Researcher: The target is bacterial methylglyoxal synthase: MDKKKRIALIAHDRRKRDLLEWVSFNLGTLSKHELYATGTTGALLQEKLGLKVHRLKSGPLGGDQQIGAMIAEGKIDVLIFFWDPLEPQAHDVDVKALIRIATVYNIPVAITRSTADFLISSPLMNDVYEKIQIDYEEELERRIRKVVEGEEEET

The starting design is an 88-residue minibinder: SMTEEEKEEKLFKEYLTTARILLVVEKRLMKKKKKGKKFTKKDKKEIIIKTLAKLLQFMEETGDVTKKQQKKFTKRYLKLLKEELAKE

Backbone model:
Amino acid sequence: MDKKKRIALIAHDRRKRDLLEWVSFNLGTLSKHELYATGTTGALLQEKLGLKVHRLKSGPLGGDQQIGAMIAEGKIDVLIFFWDPLEPQAHDVDVKALIRIATVYNIPVAITRSTADFLISSPLMNDVYEKIQIDYEEELERRIRKVVEGEEEET
Amino acid sequence: SMTEEEKEEKLFKEYLTTARILLVVEKRLMKKKKKGKKFTKKDKKEIIIKTLAKLLQFMEETGDVTKKQQKKFTKRYLKLLKEELAKE
């Protein structure tokens, strides 16, 4: 990943104030990077801080899926996601899916303010970082092809 | 307090969300390869194969899905993803 990072900023409703405070405290560092946010979070950051943010769809309109796809495409370098563990279970699936994608594509992820503080303070935030990219094996593709062709024979 | 069946279904839904994100990525890659031309039946098959192969890699690397569950889930995902691509 390049010296200028592409940072995704997401917070559940009850975590938005924490994210706002964290961003406000770290404006000097964050202003050096490209910022992306879900529509509601992005609107809050622009309104309260005047921060230049690329606004994606809101969470209900598929903003989390946009960020997940961008991570998979190598278009997001860092994920800051202040999720709410006390939120209704409907969000659990979306949170886990996004964290799984970030894990497989091996990008830095912060789900707590403490982790975000450690991450943003790293010298690596301002330097080129050659992350290890996990590629799927051709064996897995052969195994799936067998399943797909077997299902066609059964139909 | 969740039953084993309820735990399995929750896990299925978590990976289904991941599968749908991966499907979007694979469709975009194929669209670039086709230079905007419509997807053939072969193209759709390849999109599904690549999507499910990556999903299987996720399952093996996280280790939260048994091999029996992998087979069961893959069959269910194949059906759902075929239906979603048929709407294209």
């Amino acid at each position: 990943m390049d010296k200028k990072k592409r940072i995704a900023l997401i917070a559940h409703d009850r975590r938005k104030r924490d994210l706002l405070e964290w961003v406000s405290f770290n404006l000097g560092t964050l202003s050096k990077h490209e910022l992306y946010a879900t529509g509601t979070t992005g609107a809050l950051l622009q309104e309260k801080l005047g921060l230049k943010v690329h606004r994606l769809k809101s969470g209900p309109l598929g903003g989390d899926q946009q960020i997940g796809a961008m991570i998979a495409e190598g278009k997001i370098d860092v994920l800051i996601f202040f999720w709410d563990p006390l939120e209704p279970q409907a969000h659990d699936v979306d949170v886990k899916a996004l964290i799984r994608i970030a894990t497989v594509y091996n990008i830095p992820v912060a789900i707590t303010r403490s982790t975000a503080d450690f991450l943003i303070s790293s010298p690596l935030m301002n330097d080129v970082y050659e992350k290890i990219q996990i590629d799927y094996e051709e064996e897995l593709e052969r195994r799936i092809r067998k399943v797909v062709e077997g299902e066609e024979e059964e139909t | 307090s969740m039953t084993e069946e309820e735990k399995e279904e929750k896990l299925f839904k978590e990976y289904l969300t991941t599968a749908r994100i991966l499907l979007v990525v694979e469709k975009r890659l194929m669209k670039k390869k086709k230079k905007g031309k419509k997807f053939t039946k072969k193209d759709k098959k390849e999109i599904i194969i690549k999507t499910l192969a990556k999903l299987l890699q996720f399952m093996e690397e996280t280790g939260d899905v048994t091999k029996k569950q992998q087979k069961k889930f893959t069959k269910r995902y194949l059906k759902l993803l075929k239906e979603e691509l048929a709407k294209e």

How does it sit?

Modeller: The structures and outcomes here all come from computation, with nothing measured. Binder helix 1 lays T17, T18, I21 and V25 against a patch around target A69, A97 and I101. Helix 2 sets I49, A53 and L56 against target L140 to V148, with F58 reaching target V104 and Y105. Helix 3 touches target V148 and E151. Salt bridges ring these contacts, including binder E14 and D64 to target R100.

Researcher: Suppose the first round swaps in L11->I + Q57->F. Is that an upgrade?

Modeller: No, the prediction is more of a wash, so the start remains the baseline. Position 11 has no steady contact either way. F57 keeps the packing on target Y136 and L140 and adds V104, but gives up glutamine's hydrogen bonds to the target backbone at D135 and Y136. Gain and loss may cancel.

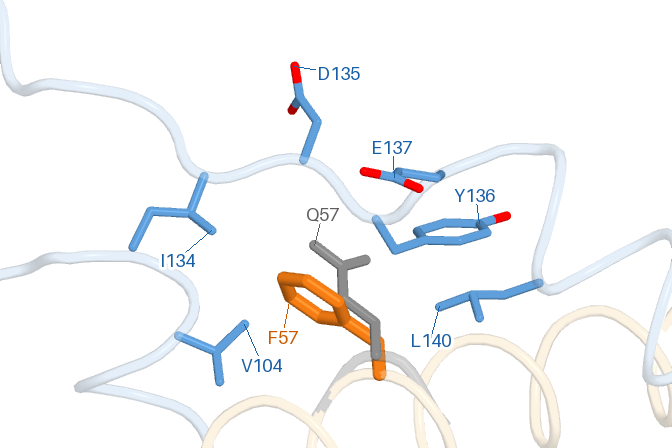
Q57->F near target V104, Y136 and L140, with the old side chain gray, the new one orange and target residues blue. Throughout, dashed lines are the polar contacts of just the one model drawn; only those that persist from model to model count as bonds in the text.

Researcher: Does T17->V + D64->E improve recognition of the target?

Modeller: Yes, predicted recognition improves, and both changes enter the baseline. Valine replaces threonine's hydroxyl with a methyl, keeping target A97 and adding V93, which plausibly suits these nonpolar neighbors. The longer E64 retains the salt bridge to target R100. Either change could be responsible.

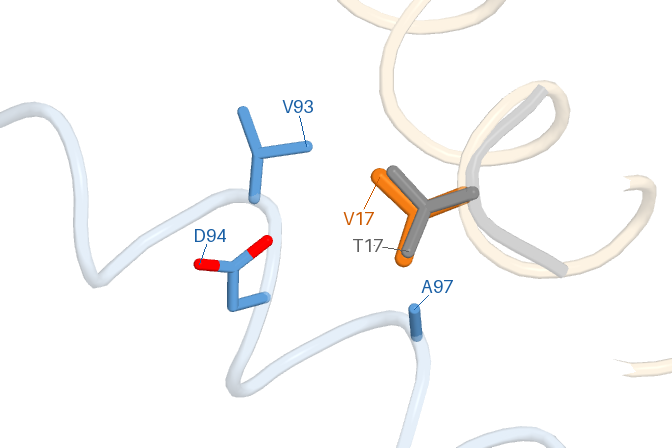
T17->V beside target V93, D94 and A97.

Researcher: What does L11->D + E64->K do to affinity?

Modeller: It sharply reduces predicted affinity, leaving no reliable binding arrangement. Binder L11 only grazes target R100, whereas E64 forms a salt bridge with it. Lysine would put a positive charge beside that arginine, a likely problem, though aspartate could also unsettle helix 1.

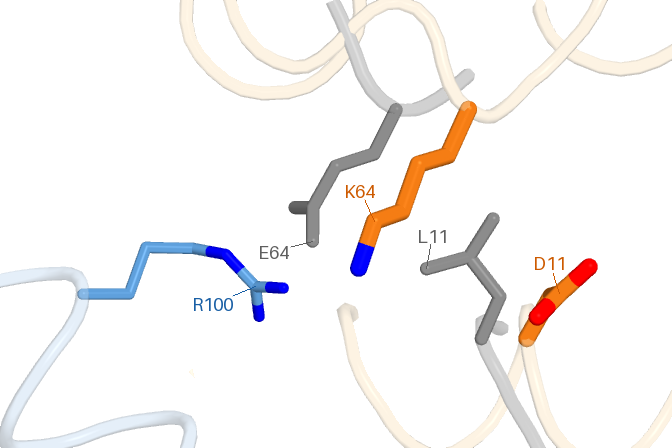
E64->K and L11->D with target R100.

Researcher: Is K10->L + F58->Y neutral for binding?

Modeller: No, it's predicted to be very detrimental, and the binder's placement becomes uncertain. Leucine cannot keep K10's salt bridge to target D92, although it removes a positive charge near target K96. Binder F58 rests on target I101, V104 and Y105, where an added hydroxyl might lack room or a partner.

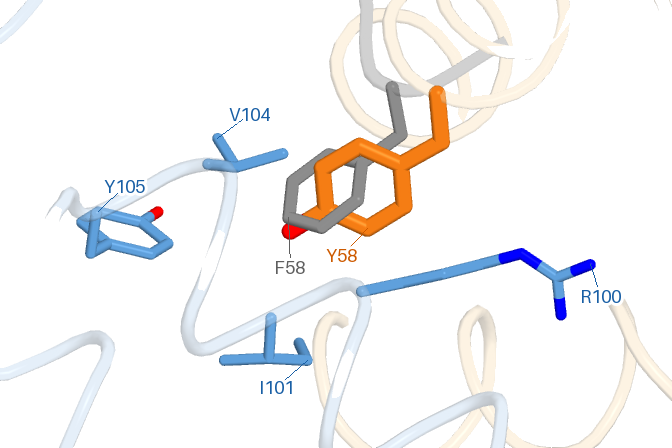
F58->Y among target R100, I101, V104 and Y105.

Researcher: Does A53->M + Q57->V improve binding?

Modeller: No, predicted binding is much worse, with no dependable pose. Binder A53 nestles against target Y136, L140 and E141, perhaps too closely for methionine. Valine loses Q57's hydrogen bond to the target D135 backbone, but so does phenylalanine in the first round at little overall cost, so that loss alone seems insufficient.

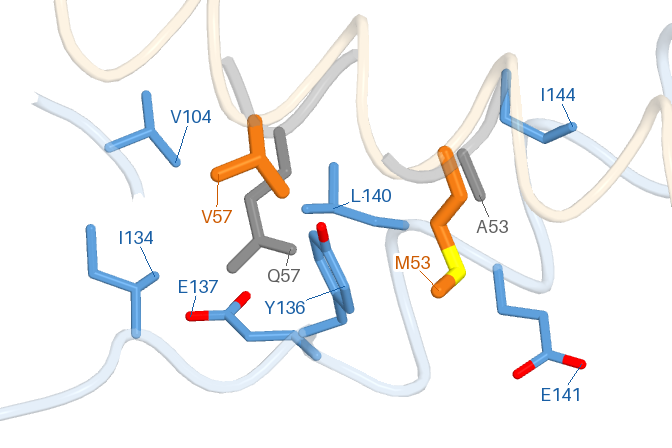
A53->M and Q57->V near target I134, Y136, L140 and E141.

Researcher: Would E14->P + V25->I be an upgrade?

Modeller: No, a large predicted downgrade, without a convincing complex. Binder E14 bridges to both K96 and R100 on the target. Proline removes that charge and tends to break helices. It is the likelier culprit, though isoleucine also adds bulk where V25 meets target A69 and E73.

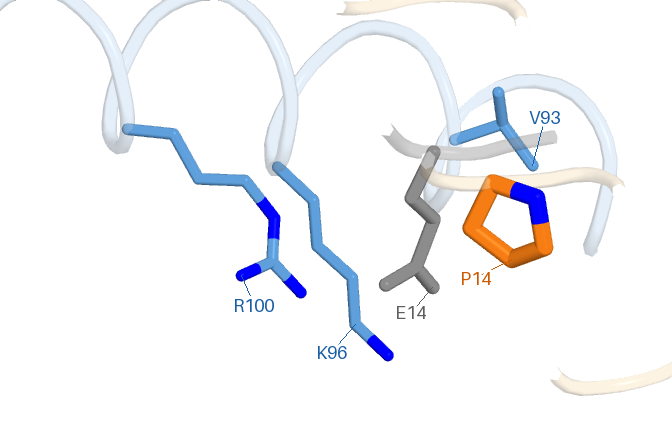
E14->P beside target V93, K96 and R100.

Researcher: Is the target recognized better with E46->Q + E64->K?

Modeller: No, modelled recognition worsens greatly, and no clear pose emerges. Glutamine neutralizes the binder's partner for target R145, while lysine reverses the charge facing target R100. Both rounds containing K64 fare badly, suggesting that this spot prefers an acid, though neither isolates it.

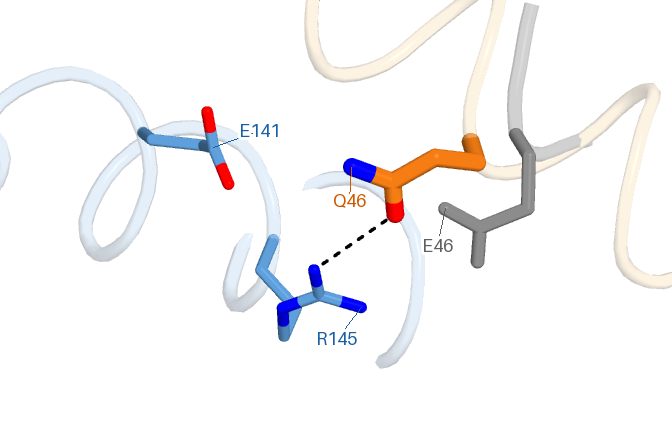
E46->Q near target E141 and R145.

Researcher: How does I21->F + A53->Y affect affinity?

Modeller: Expected affinity falls steeply, and the binder has no trustworthy placement. Binder I21 fits against target Q65, G68, A69 and I101. Glycine and alanine let a helix approach closely, so an aromatic ring may crowd their backbone. Tyrosine could similarly overfill the space A53 occupies.

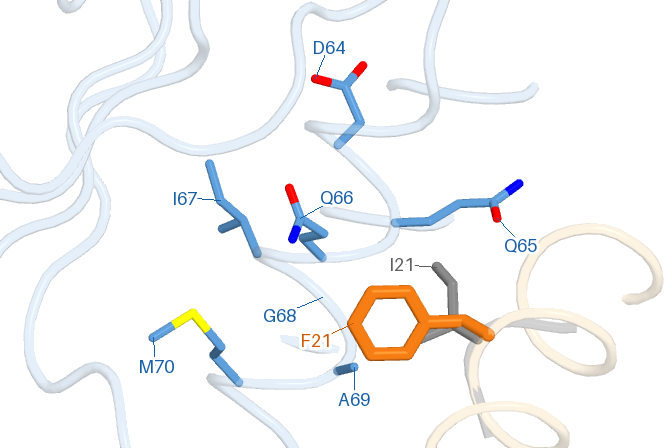
I21->F laid onto the earlier design's pose, beside target Q65, G68 and A69.

Researcher: Is I21->T + K54->L + E60->Q a neutral change?

Modeller: No, it's detrimental in the prediction. The smaller, polar T21 keeps only target I101, losing Q65, G68 and A69. Q60 gives up the salt bridge to target R143 and hardly reaches it. L54 adds target V104 to its Y136 contact, apparently too little to compensate.

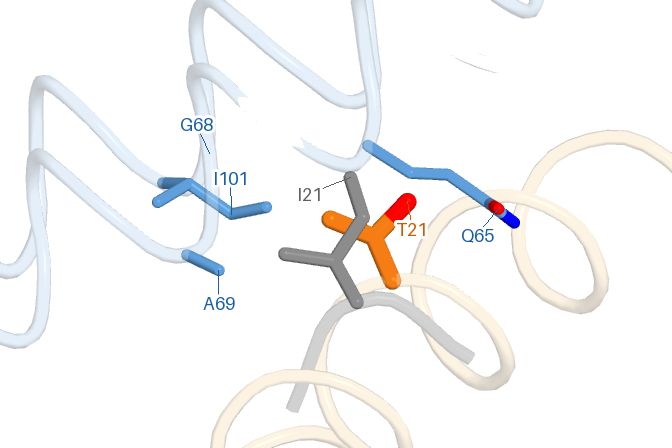
I21->T with target Q65, G68, A69 and I101.

Researcher: Does binding improve with I21->W + K32->Y + E60->S?

Modeller: No, computed binding is far worse, with no credible arrangement. Tyrosine removes a positive charge near target K75, which should be harmless, but serine forfeits the bridge to target R143, and tryptophan is probably too large for I21's place. Smaller and larger replacements at 21 both accompany losses, always alongside other changes.

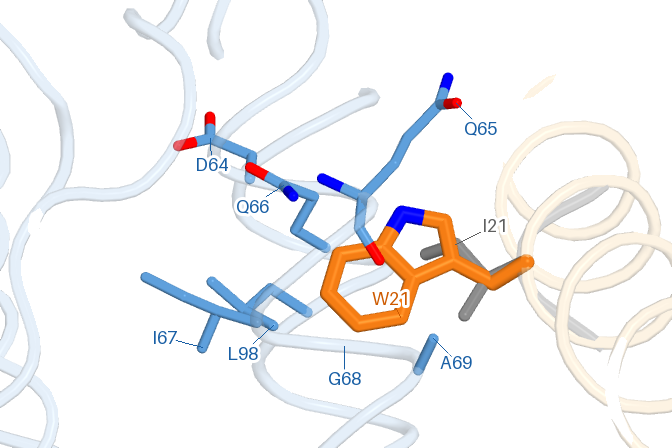
I21->W laid onto the earlier design's pose, near target Q65, G68 and A69.

Researcher: Suppose we take L22->M + V25->K + A53->T. An upgrade?

Modeller: No, a severe predicted downgrade that leaves the pose unresolved. Binder L22 merely brushes target Y105. Lysine could pair with target E73, but replaces V25's compact contact with A69. Threonine adds a branch at 53, facing target L140 and E141. All three larger residues there come with steep losses, hinting at tight space without proving it.

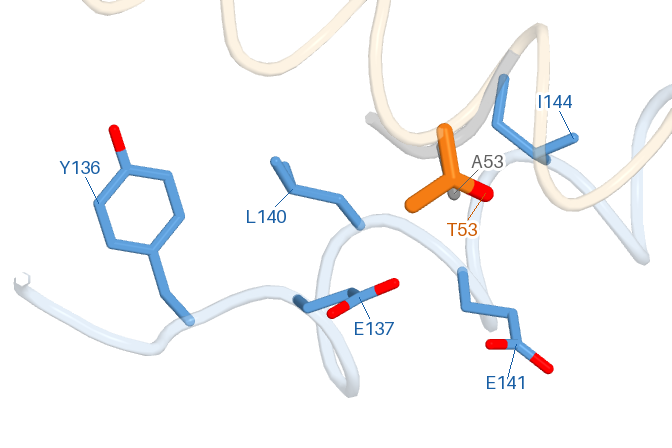
A53->T among target Y136, L140, E141 and I144.

Researcher: Does V17->K + E61->A give better recognition?

Modeller: No, predicted recognition worsens. K17 gains a salt bridge to target D94 but abandons V93 and A97, while A61 loses glutamate's contact with target I134. Binder T18 also slips off target I101. An exposed salt bridge may be poor payment for lost nonpolar packing.

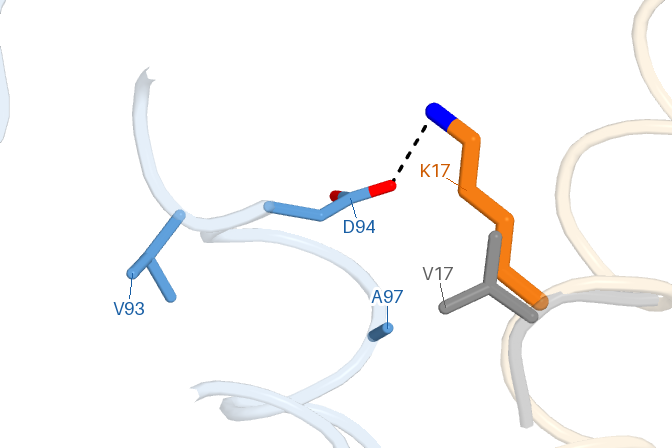
V17->K beside target V93, D94 and A97.

Researcher: What happens to affinity with L29->R + F58->I?

Modeller: Predicted affinity rises, and this becomes the baseline. L29 has no lasting target contact, whereas arginine reaches the backbone of target A72 with a hydrogen bond. I58 keeps target V104, trading I101 and Y105 for R100, and binder K54 shifts from target Y136 to Y105. The new bond, a better fit at 58, or both may explain the gain.

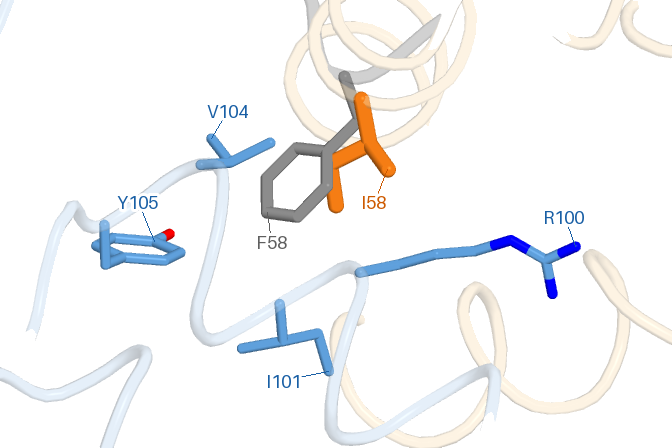
F58->I among target R100, I101, V104 and Y105.

Researcher: Is T18->V + T74->I + K82->R neutral?

Modeller: No, it's predicted to be beneficial, and all three join the baseline. V18 extends threonine's contact with target I101 to A97 and R100, and binder I58 now touches I101 too. On helix 3, two glancing residues engage: I74 rests on target I144, and R82 hydrogen-bonds to the target V148 backbone. Replacing hydroxyls beside nonpolar surface plausibly helps, but the credit can't be divided.

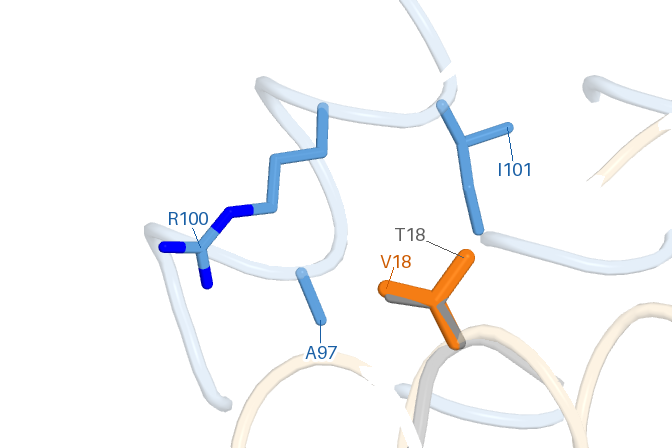
T18->V against target A97, R100 and I101.

Researcher: Does K31->R + T62->S improve binding?

Modeller: No, it's roughly neutral in the prediction, so the baseline stands. Neither residue at 31 holds onto the target. Serine lacks threonine's methyl and loses its contact with target R100, which seems to matter little.

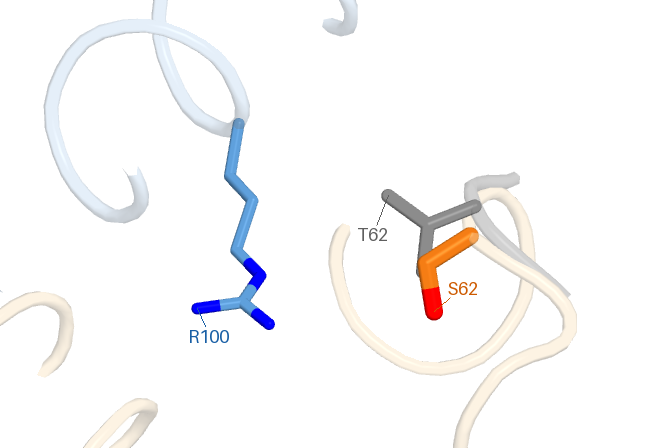
T62->S near target R100.

Researcher: Which design is best overall?

Modeller: The one carrying T17->V + T18->V + L29->R + F58->I + D64->E + T74->I + K82->R. It is predicted to bind far better than the start, with a confidently modelled interface.

Its sequence is: SMTEEEKEEKLFKEYLVVARILLVVEKRRMKKKKKGKKFTKKDKKEIIIKTLAKLLQIMEETGEVTKKQQKKFIKRYLKLLREELAKE

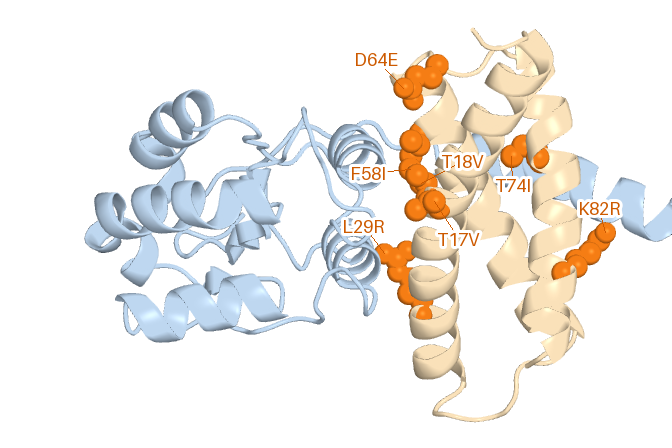
The final complex, with the target pale blue, the binder pale orange and side chains that differ from the start as orange spheres.

Researcher: So what does this target want from a binder?

Modeller: The predictions favor compact nonpolar side chains on two patches. Binder V18, I21, V25 and I58 cover the surface running from target A69 to I101 and V104, while I49, L52, A53, L56, I74 and L78 cover the helix bearing target L140, I144 and V148. Valine also seems suitable at binder position 17, though it has no steady contact in the final model.

Around these patches, they favor complementary charges: binder E14 and E64 for target R100, E46 for R145 and E60 for R143, with binder R28, K45 and K50 facing target glutamates. Arginines at binder 29 and 82 can reach the target backbone at the edges.

They disfavor designs that enlarge A53, put an aromatic or threonine at 21, add proline to helix 1, place lysine at 17 or 64, or strip acids from the target's arginines. Since the changes come in groups, each single-position preference remains an inference.